The target is a bacterial DUF2442 domain-containing protein: MNTANRPESRIKDVRVTEDTITANLVDGRTISVPLVWSWRLAEATPEQRANYEIIGDGQGVHWPDIDEDISAEGMLHGTPAPRPKRKPVVKAA

The starting design is a 64-residue minibinder: SIEFIFYLNGVNLSDENKEIIKRAALEYAKVGYFYFIDEKGITYRVFIDFYDGIMKLFIYRKNQ

Predicted starting complex, target first:
């Protein structure tokens, strides 16, 4: 694959199972990461897990009931270690 | 060196805030996103696409 023409990392839909978060990408790829990457999703009810919206034209997924976000690039290029508990927040000076 | 490209999606950001966002994007590149809170307390979602020396930063106001 040429770096100038790599496939878009755009999420079409997601599902959350007992131990896995799975994203289907627009280009046909499927990505699964451990559920423990998101402690908010791990502690959520099935109804909360199912209530998501695709944001940023497929660049991310937002779960409004638990205020959790996961990005397509983070799923593809993140480390295999569990995600931090705290949200990645940066404030202006 | 890294090239930064901002996709603002209707958001207005000061040059100072853009510089803060660039530095944060380097820190959070492997996470793929972060939230930025400006001087007025407005929260933005920043999505990161970093590939082959080009860092694309997609900025959305949270709750849009």
């Amino acid at each position: 694959m040429n770096t100038a023409n790599r496939p878009e990392s755009r999420i079409k839909d997601v599902r959350v199972t007992e131990d896995t978060i799975t994203a289907n990408l627009v280009d046909g790829r499927t990505i699964s990461v451990p559920l423990v990457w998101s402690w908010r999703l791990a502690e959520a009810t099935p109804e909360q897990r199912a209530n998501y919206e695709i944001i940023g034209d497929g660049q991310g997924v937002h779960w409004p009931d638990i205020d959790e976000d996961i990005s397509a690039e983070g799923m593809l290029h993140g480390t295999p270690a569990p995600r931090p508990k705290r949200k990645p927040v940066v404030k202006a000076a | 060196s890294i090239e930064f490209i901002f996709y603002l999606n209707g958001v207005n950001l000061s040059d100072e805030n853009k510089e803060i966002i660039k530095r944060a994007a380097l820190e959070y590149a492997k996470v793929g996103y972060f939230y930025f809170i400006d001087e007025k307390g407005i929260t933005y979602r920043v999505f990161i696409d970093f590939y082959d020396g080009i860092m694309k930063l997609f900025i959305y106001r949270k709750n849009q």

The site has two parts. Target residues Pro88 to Ala92 pair with the binder's second strand, with Val90 tucked against its helix. The binder's sheet also covers a polar target surface that includes Gln59, His62, Asp67, Asp69 and Glu73. All structures and binding effects here are a prediction model's presumably sensible guesses, not measurements. Each step modifies the parent, the best design so far.

The first step combines A24I, at a helix residue touching target Val90, with Y51D, at a third-strand residue against target Thr3 and Arg6. The predicted effect is strongly negative. No reliable complex emerges, so crowding by isoleucine cannot be distinguished from loss of the aromatic ring.

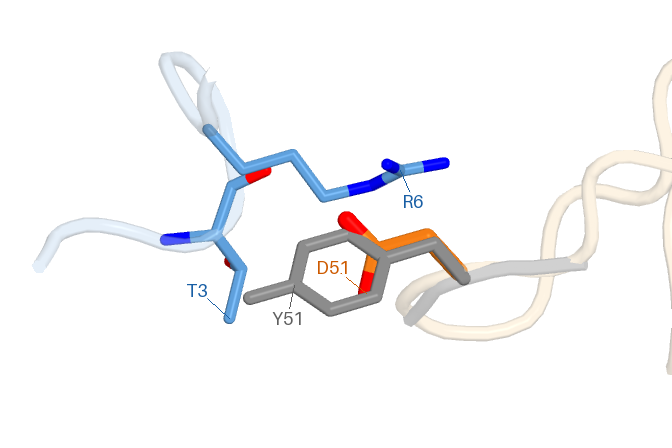
Y51D is overlaid on the parent's pose near target Thr3 and Arg6, with the old side chain gray, the new one orange and target residues blue. Here and below, any dashes link polar atoms that lie close in one sampled model; some don't hold up in repeat predictions, and the text doesn't count them.

Next come R45K and Y60R, on the third and fourth strands. Arg45 contacts target Ile55, His62 and Asp69, while Tyr60 touches target Gly56 and Gln59. The variant is predicted to bind better and becomes the parent. The binder shifts, both new residues form salt bridges with target Asp67 and Asp69, and Arg60 hydrogen-bonds to target His62. Added positive charge plausibly suits this acidic patch, though neither substitution is tested alone.

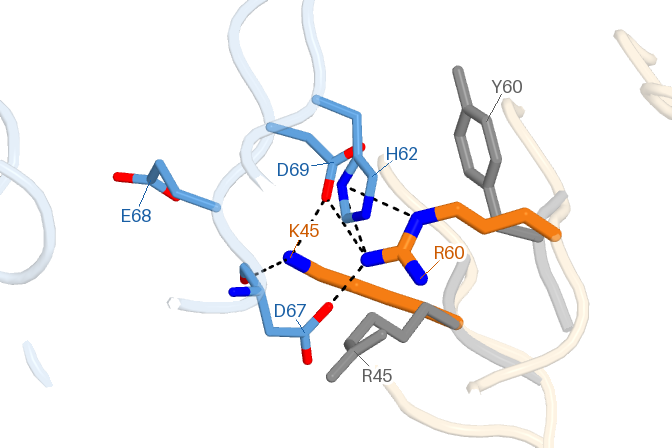
R45K and Y60R appear near target His62, Asp67, Glu68 and Asp69, with the old binder overlaid on the new pose.

I37V shortens a side chain lying on target Val89 and Lys91, while R60P replaces the arginine bridging the target's aspartates. Much weaker binding is expected, and the binder cannot be placed with confidence. Proline removes both the charge and a backbone hydrogen-bond donor, possibly disrupting the strand.

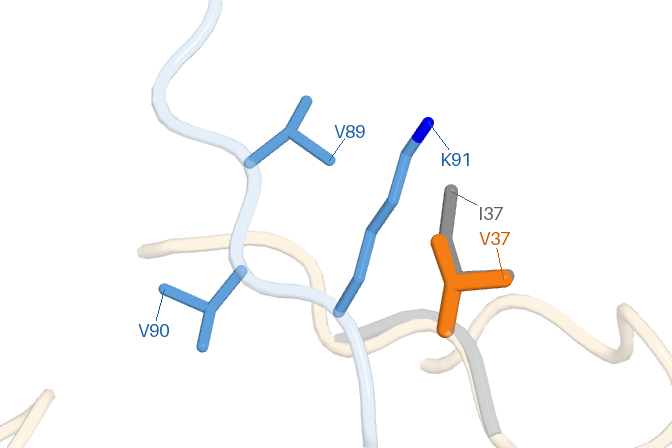
I37V is overlaid on the parent's pose beside target Val89, Val90 and Lys91.

Y7T changes a first-strand tyrosine hydrogen-bonded to target Gln59, and R60L puts leucine opposite the same aspartates. This design is predicted to bind far worse. Its geometry is uncertain, but leucine cannot form salt bridges, and threonine may be too short to reach the glutamine.

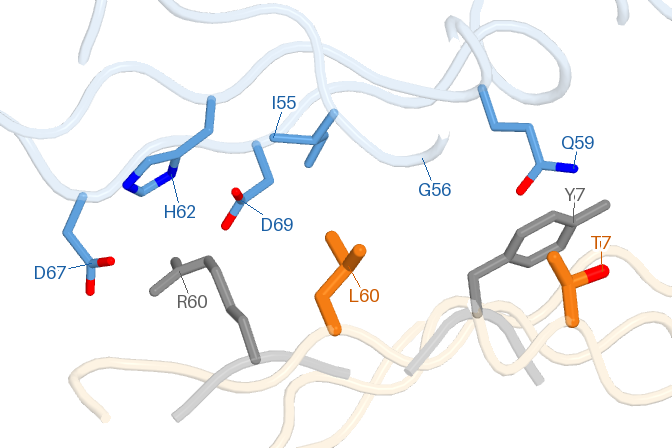
R60L and Y7T are shown with target Ile55, Gly56, Gln59, His62, Asp67 and Asp69.

F47R replaces a ring resting on target Asp69, Ile70 and Ser71, and R60I again exchanges the bridging arginine. The predicted effect is sharply negative, with no dependable arrangement. Every variant lacking the parent's Arg60 has now fared badly, which suggests it matters, although each carries another substitution.

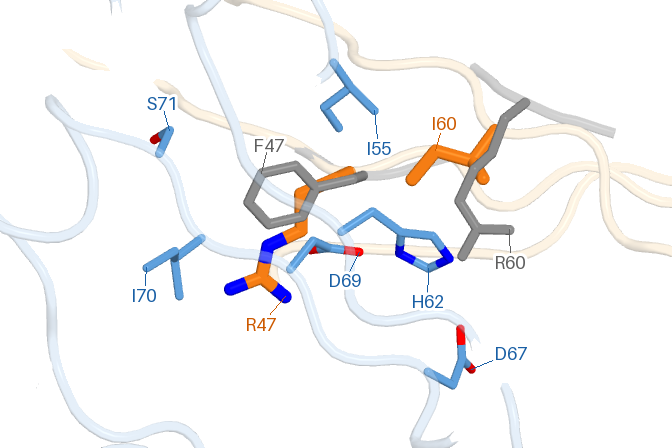
R60I and F47R are shown with target His62, Asp67, Asp69, Ile70 and Ser71.

N17H alters a helix residue that only grazes target Ala92. Predicted binding is about the same, so the parent stays. Histidine makes equally marginal contact, probably too little to matter.

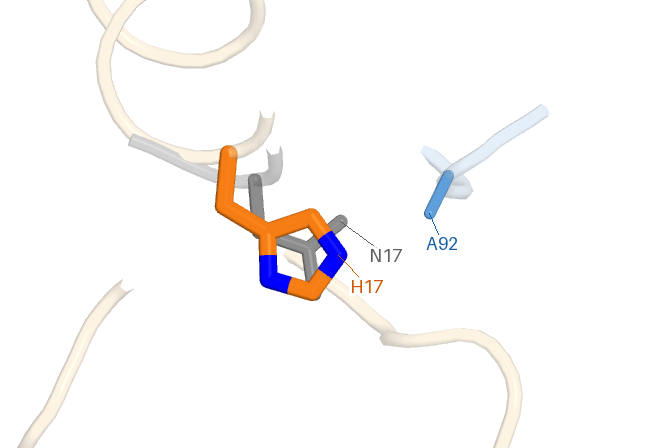
N17H is shown near target Ala92.

I20V and F36L shrink two hydrophobic residues that touch target Ala92, with Phe36 also meeting target Val90. The predicted effect is neutral, and neither is kept. Valine makes only glancing contacts, but leucine retains both of the ring's partners, which may suffice.

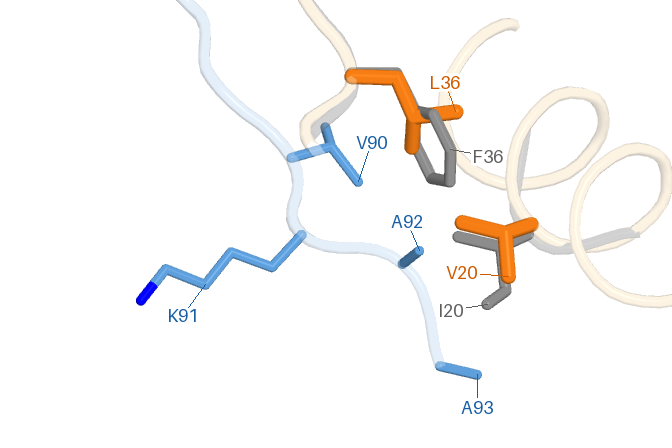
F36L and I20V are shown along target Val90 to Ala93.

F36I revisits that contact with target Val90 and Ala92, while Y51F removes the hydroxyl from a ring now lying on target His77. Expected binding hardly changes, and the parent stands. Phe51 preserves the histidine contact. Ile36 loses target Val90, perhaps offset by new contacts between the binder's helix and target Ala93.

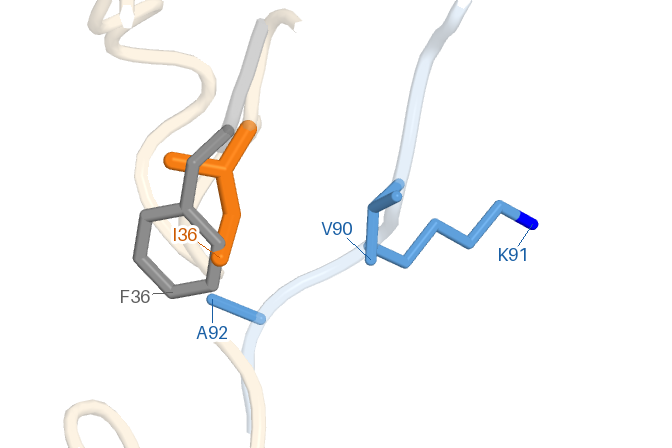
F36I is shown beside target Val90, Lys91 and Ala92.

F47M, made alone, exchanges the ring over target Asp69, Ile70 and Ser71 for a flexible chain. The result is expected to be a stronger binder and is carried forward. Met47 touches only the aspartate, while binder Tyr35 gains a hydrogen bond to target Arg40. Other contacts disappear, so the explanation is unclear; methionine may simply fit this polar surface more easily.

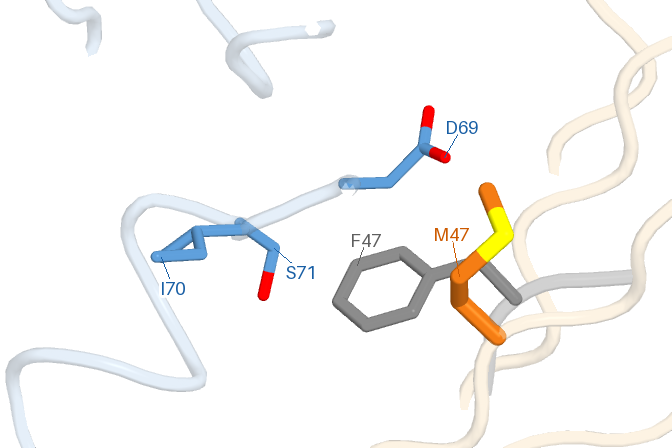
F47M is shown with target Asp69, Ile70 and Ser71.

A29V enlarges a helix residue with no consistent target partner. The prediction is essentially unchanged, and alanine stays. Valine likewise makes no lasting contact.

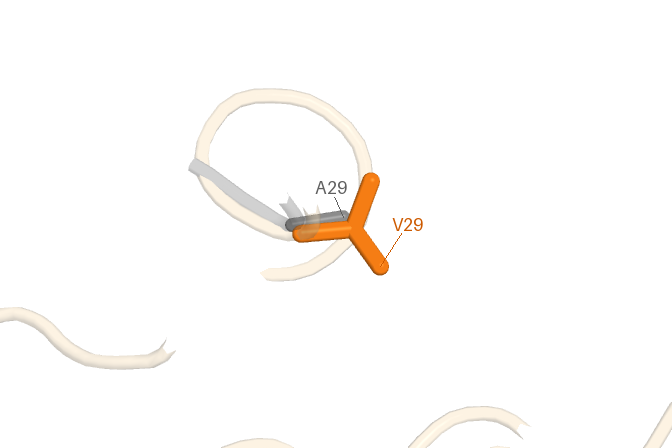
A29V is shown with no target residue close enough to draw.

D49R reverses the charge of a third-strand residue that sits against target Glu73 and hydrogen-bonds to target His77. The predicted effect is negative. Arg49 rests on target Gly74 without forming a salt bridge, and binder Phe58 loses contact with target Ser71. The short aspartate's fit may outweigh its repulsion from a neighboring acid.

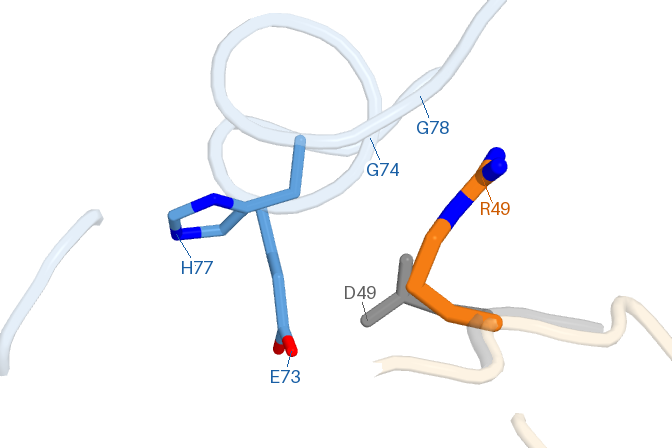
D49R is shown with target Glu73, Gly74, His77 and Gly78.

K45Y replaces a lysine that now pairs with target Glu68 and Asp69 and hydrogen-bonds to the backbone of target Asp67. The variant is expected to be a far weaker binder. No trustworthy pose results; a bulky neutral ring presumably cannot stand in for a cation among these acids.

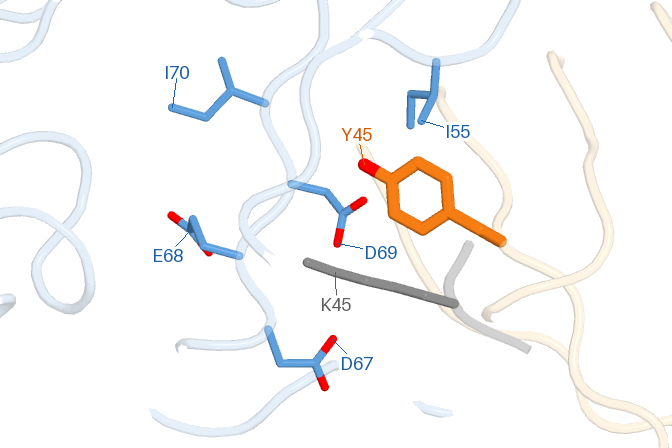
K45Y is shown with target Ile55 and Asp67 to Ile70.

N17H, at the fringe near target Ala92, returns alongside F58R, at a fourth-strand residue lying on target Gln59 and Ser71. The predicted effect is positive, and both enter the parent. Arg58 keeps the serine contact, hydrogen-bonds to the glutamine and forms a salt bridge with target Glu8. Since N17H alone was neutral earlier, the arginine's polar interactions probably account for the gain.

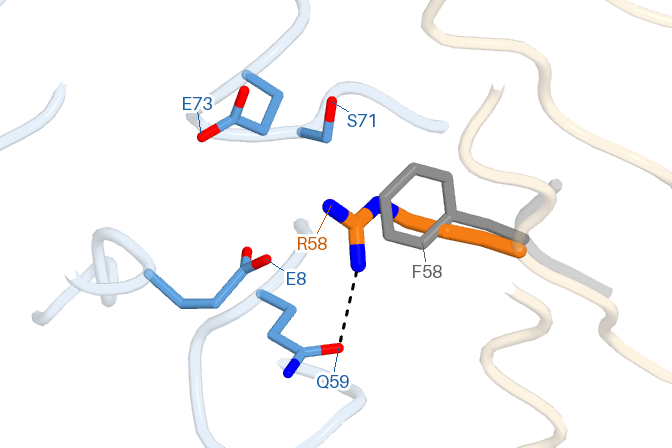
F58R is shown with target Glu8, Gln59, Ser71 and Glu73.

F34L trims a ring covering target Pro88 and Val90, and R58H replaces the arginine reaching target Glu8 and Gln59. The pair is predicted to bind worse. His58 retains only target Ser71, while binder Leu34 and Tyr28 both lose target Val90. Either the thinner packing or the missing polar bonds could be responsible.

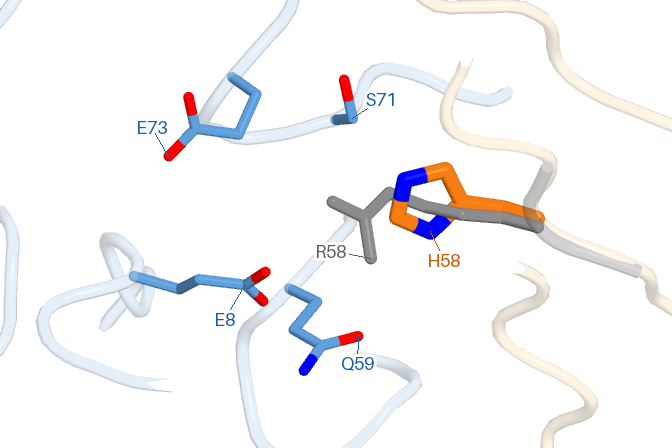
R58H is shown with target Glu8, Gln59, Ser71 and Glu73.

Another step changes those same two contacts through F34Y and R58V. Here the predicted effect is strongly negative. Tyr34 still covers target Pro88 and Val90, whereas Val58 touches target Ile55 and none of the arginine's partners. This points toward position 58, though a cost from the added hydroxyl is not excluded.

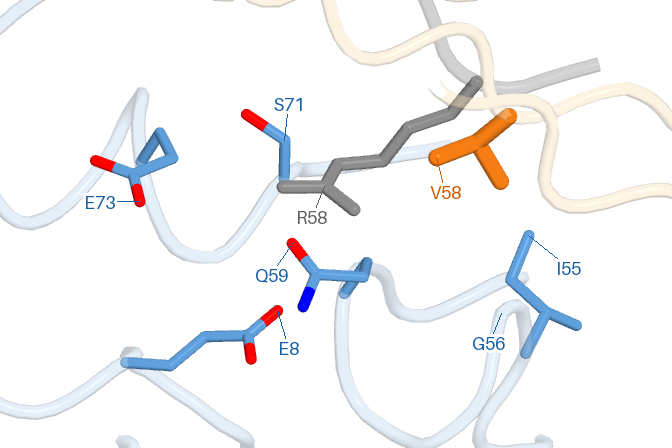
R58V is shown with target Glu8, Ile55, Gly56, Gln59, Ser71 and Glu73.

N9T alters a loop residue skimming target Gly56, while K56H replaces a lysine bridging target Glu8 and Glu73. A weaker binder is expected. Thr9 remains peripheral, His56 finds no stable partner, and binder Tyr7 loses target Glu8 and Gln59. Shorter and mostly uncharged, histidine probably cannot hold the two glutamates.

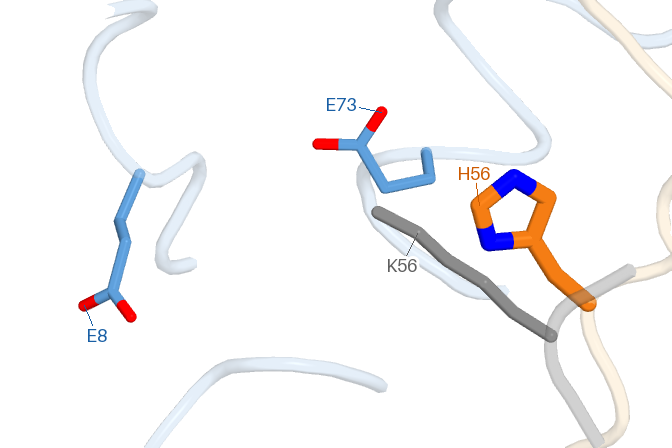
K56H is shown with target Glu8 and Glu73.

R23K swaps basic residues at a helix position lacking regular target contact. The predicted effect is negligible, and arginine is retained. Lysine also stays out of the interface and preserves the charge.

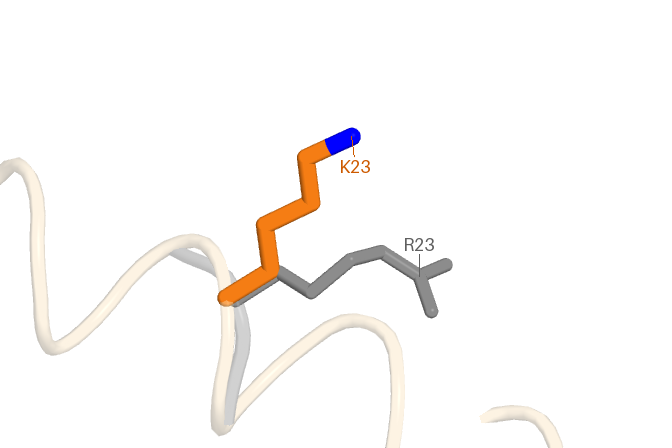
R23K is shown with no target residue in drawing range.

A29V is tried again on the current parent, where the alanine still has no steady partner. Predicted binding is unaffected and the substitution is dropped. Valine apparently adds nothing to the interface.

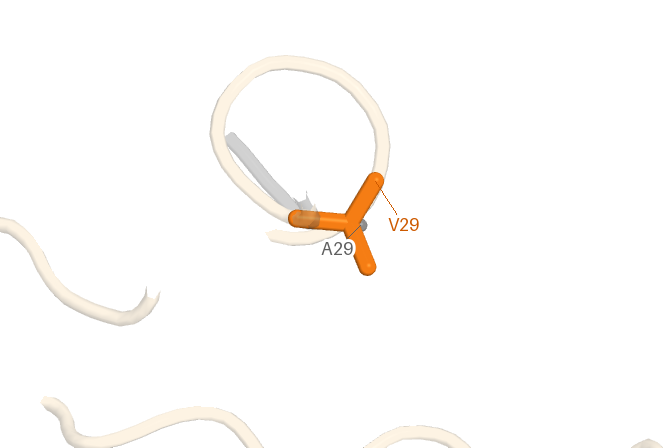
A29V is shown without any nearby target residue.

The best design carries N17H, R45K, F47M, F58R and Y60R, and is predicted to bind far better than the start: SIEFIFYLNGVNLSDEHKEIIKRAALEYAKVGYFYFIDEKGITYKVMIDFYDGIMKLRIRRKNQ

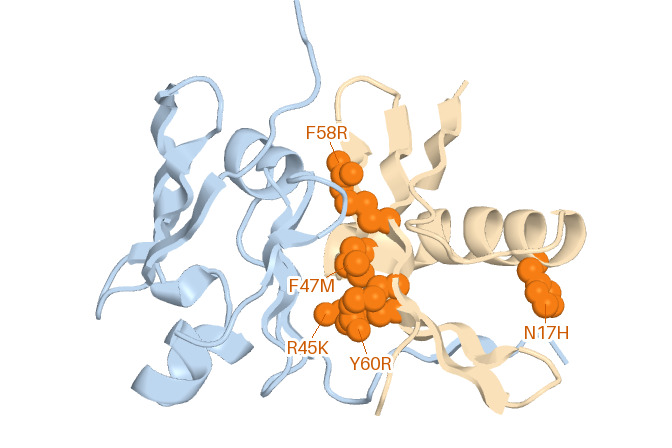
The final complex shows the target in pale blue and the binder in pale orange, with side chains that differ from the start as orange spheres.

Against this target, the predictions favor strand pairing beside a positively charged sheet. Binder Tyr35 and Ile37 form backbone hydrogen bonds along target Pro88 to Ala92, while binder Ala24, Tyr28, Phe34 and Phe36 surround target Val90. Position 36 appears to tolerate smaller hydrophobic residues.

On the binder's sheet, long basic side chains are favored: Lys45 and Arg60 for target Asp67 and Asp69, Lys56 for target Glu8 and Glu73, and Arg58 for target Glu8 and Gln59. Variants that replace any of these with neutral residues or histidine are predicted to bind worse, though most include a second substitution. Charge must still suit the local geometry, since binder position 49 prefers aspartate to arginine, and position 47 does best with methionine among the residues tried. The substitutions at peripheral helix positions 17, 23 and 29 offer little predicted benefit.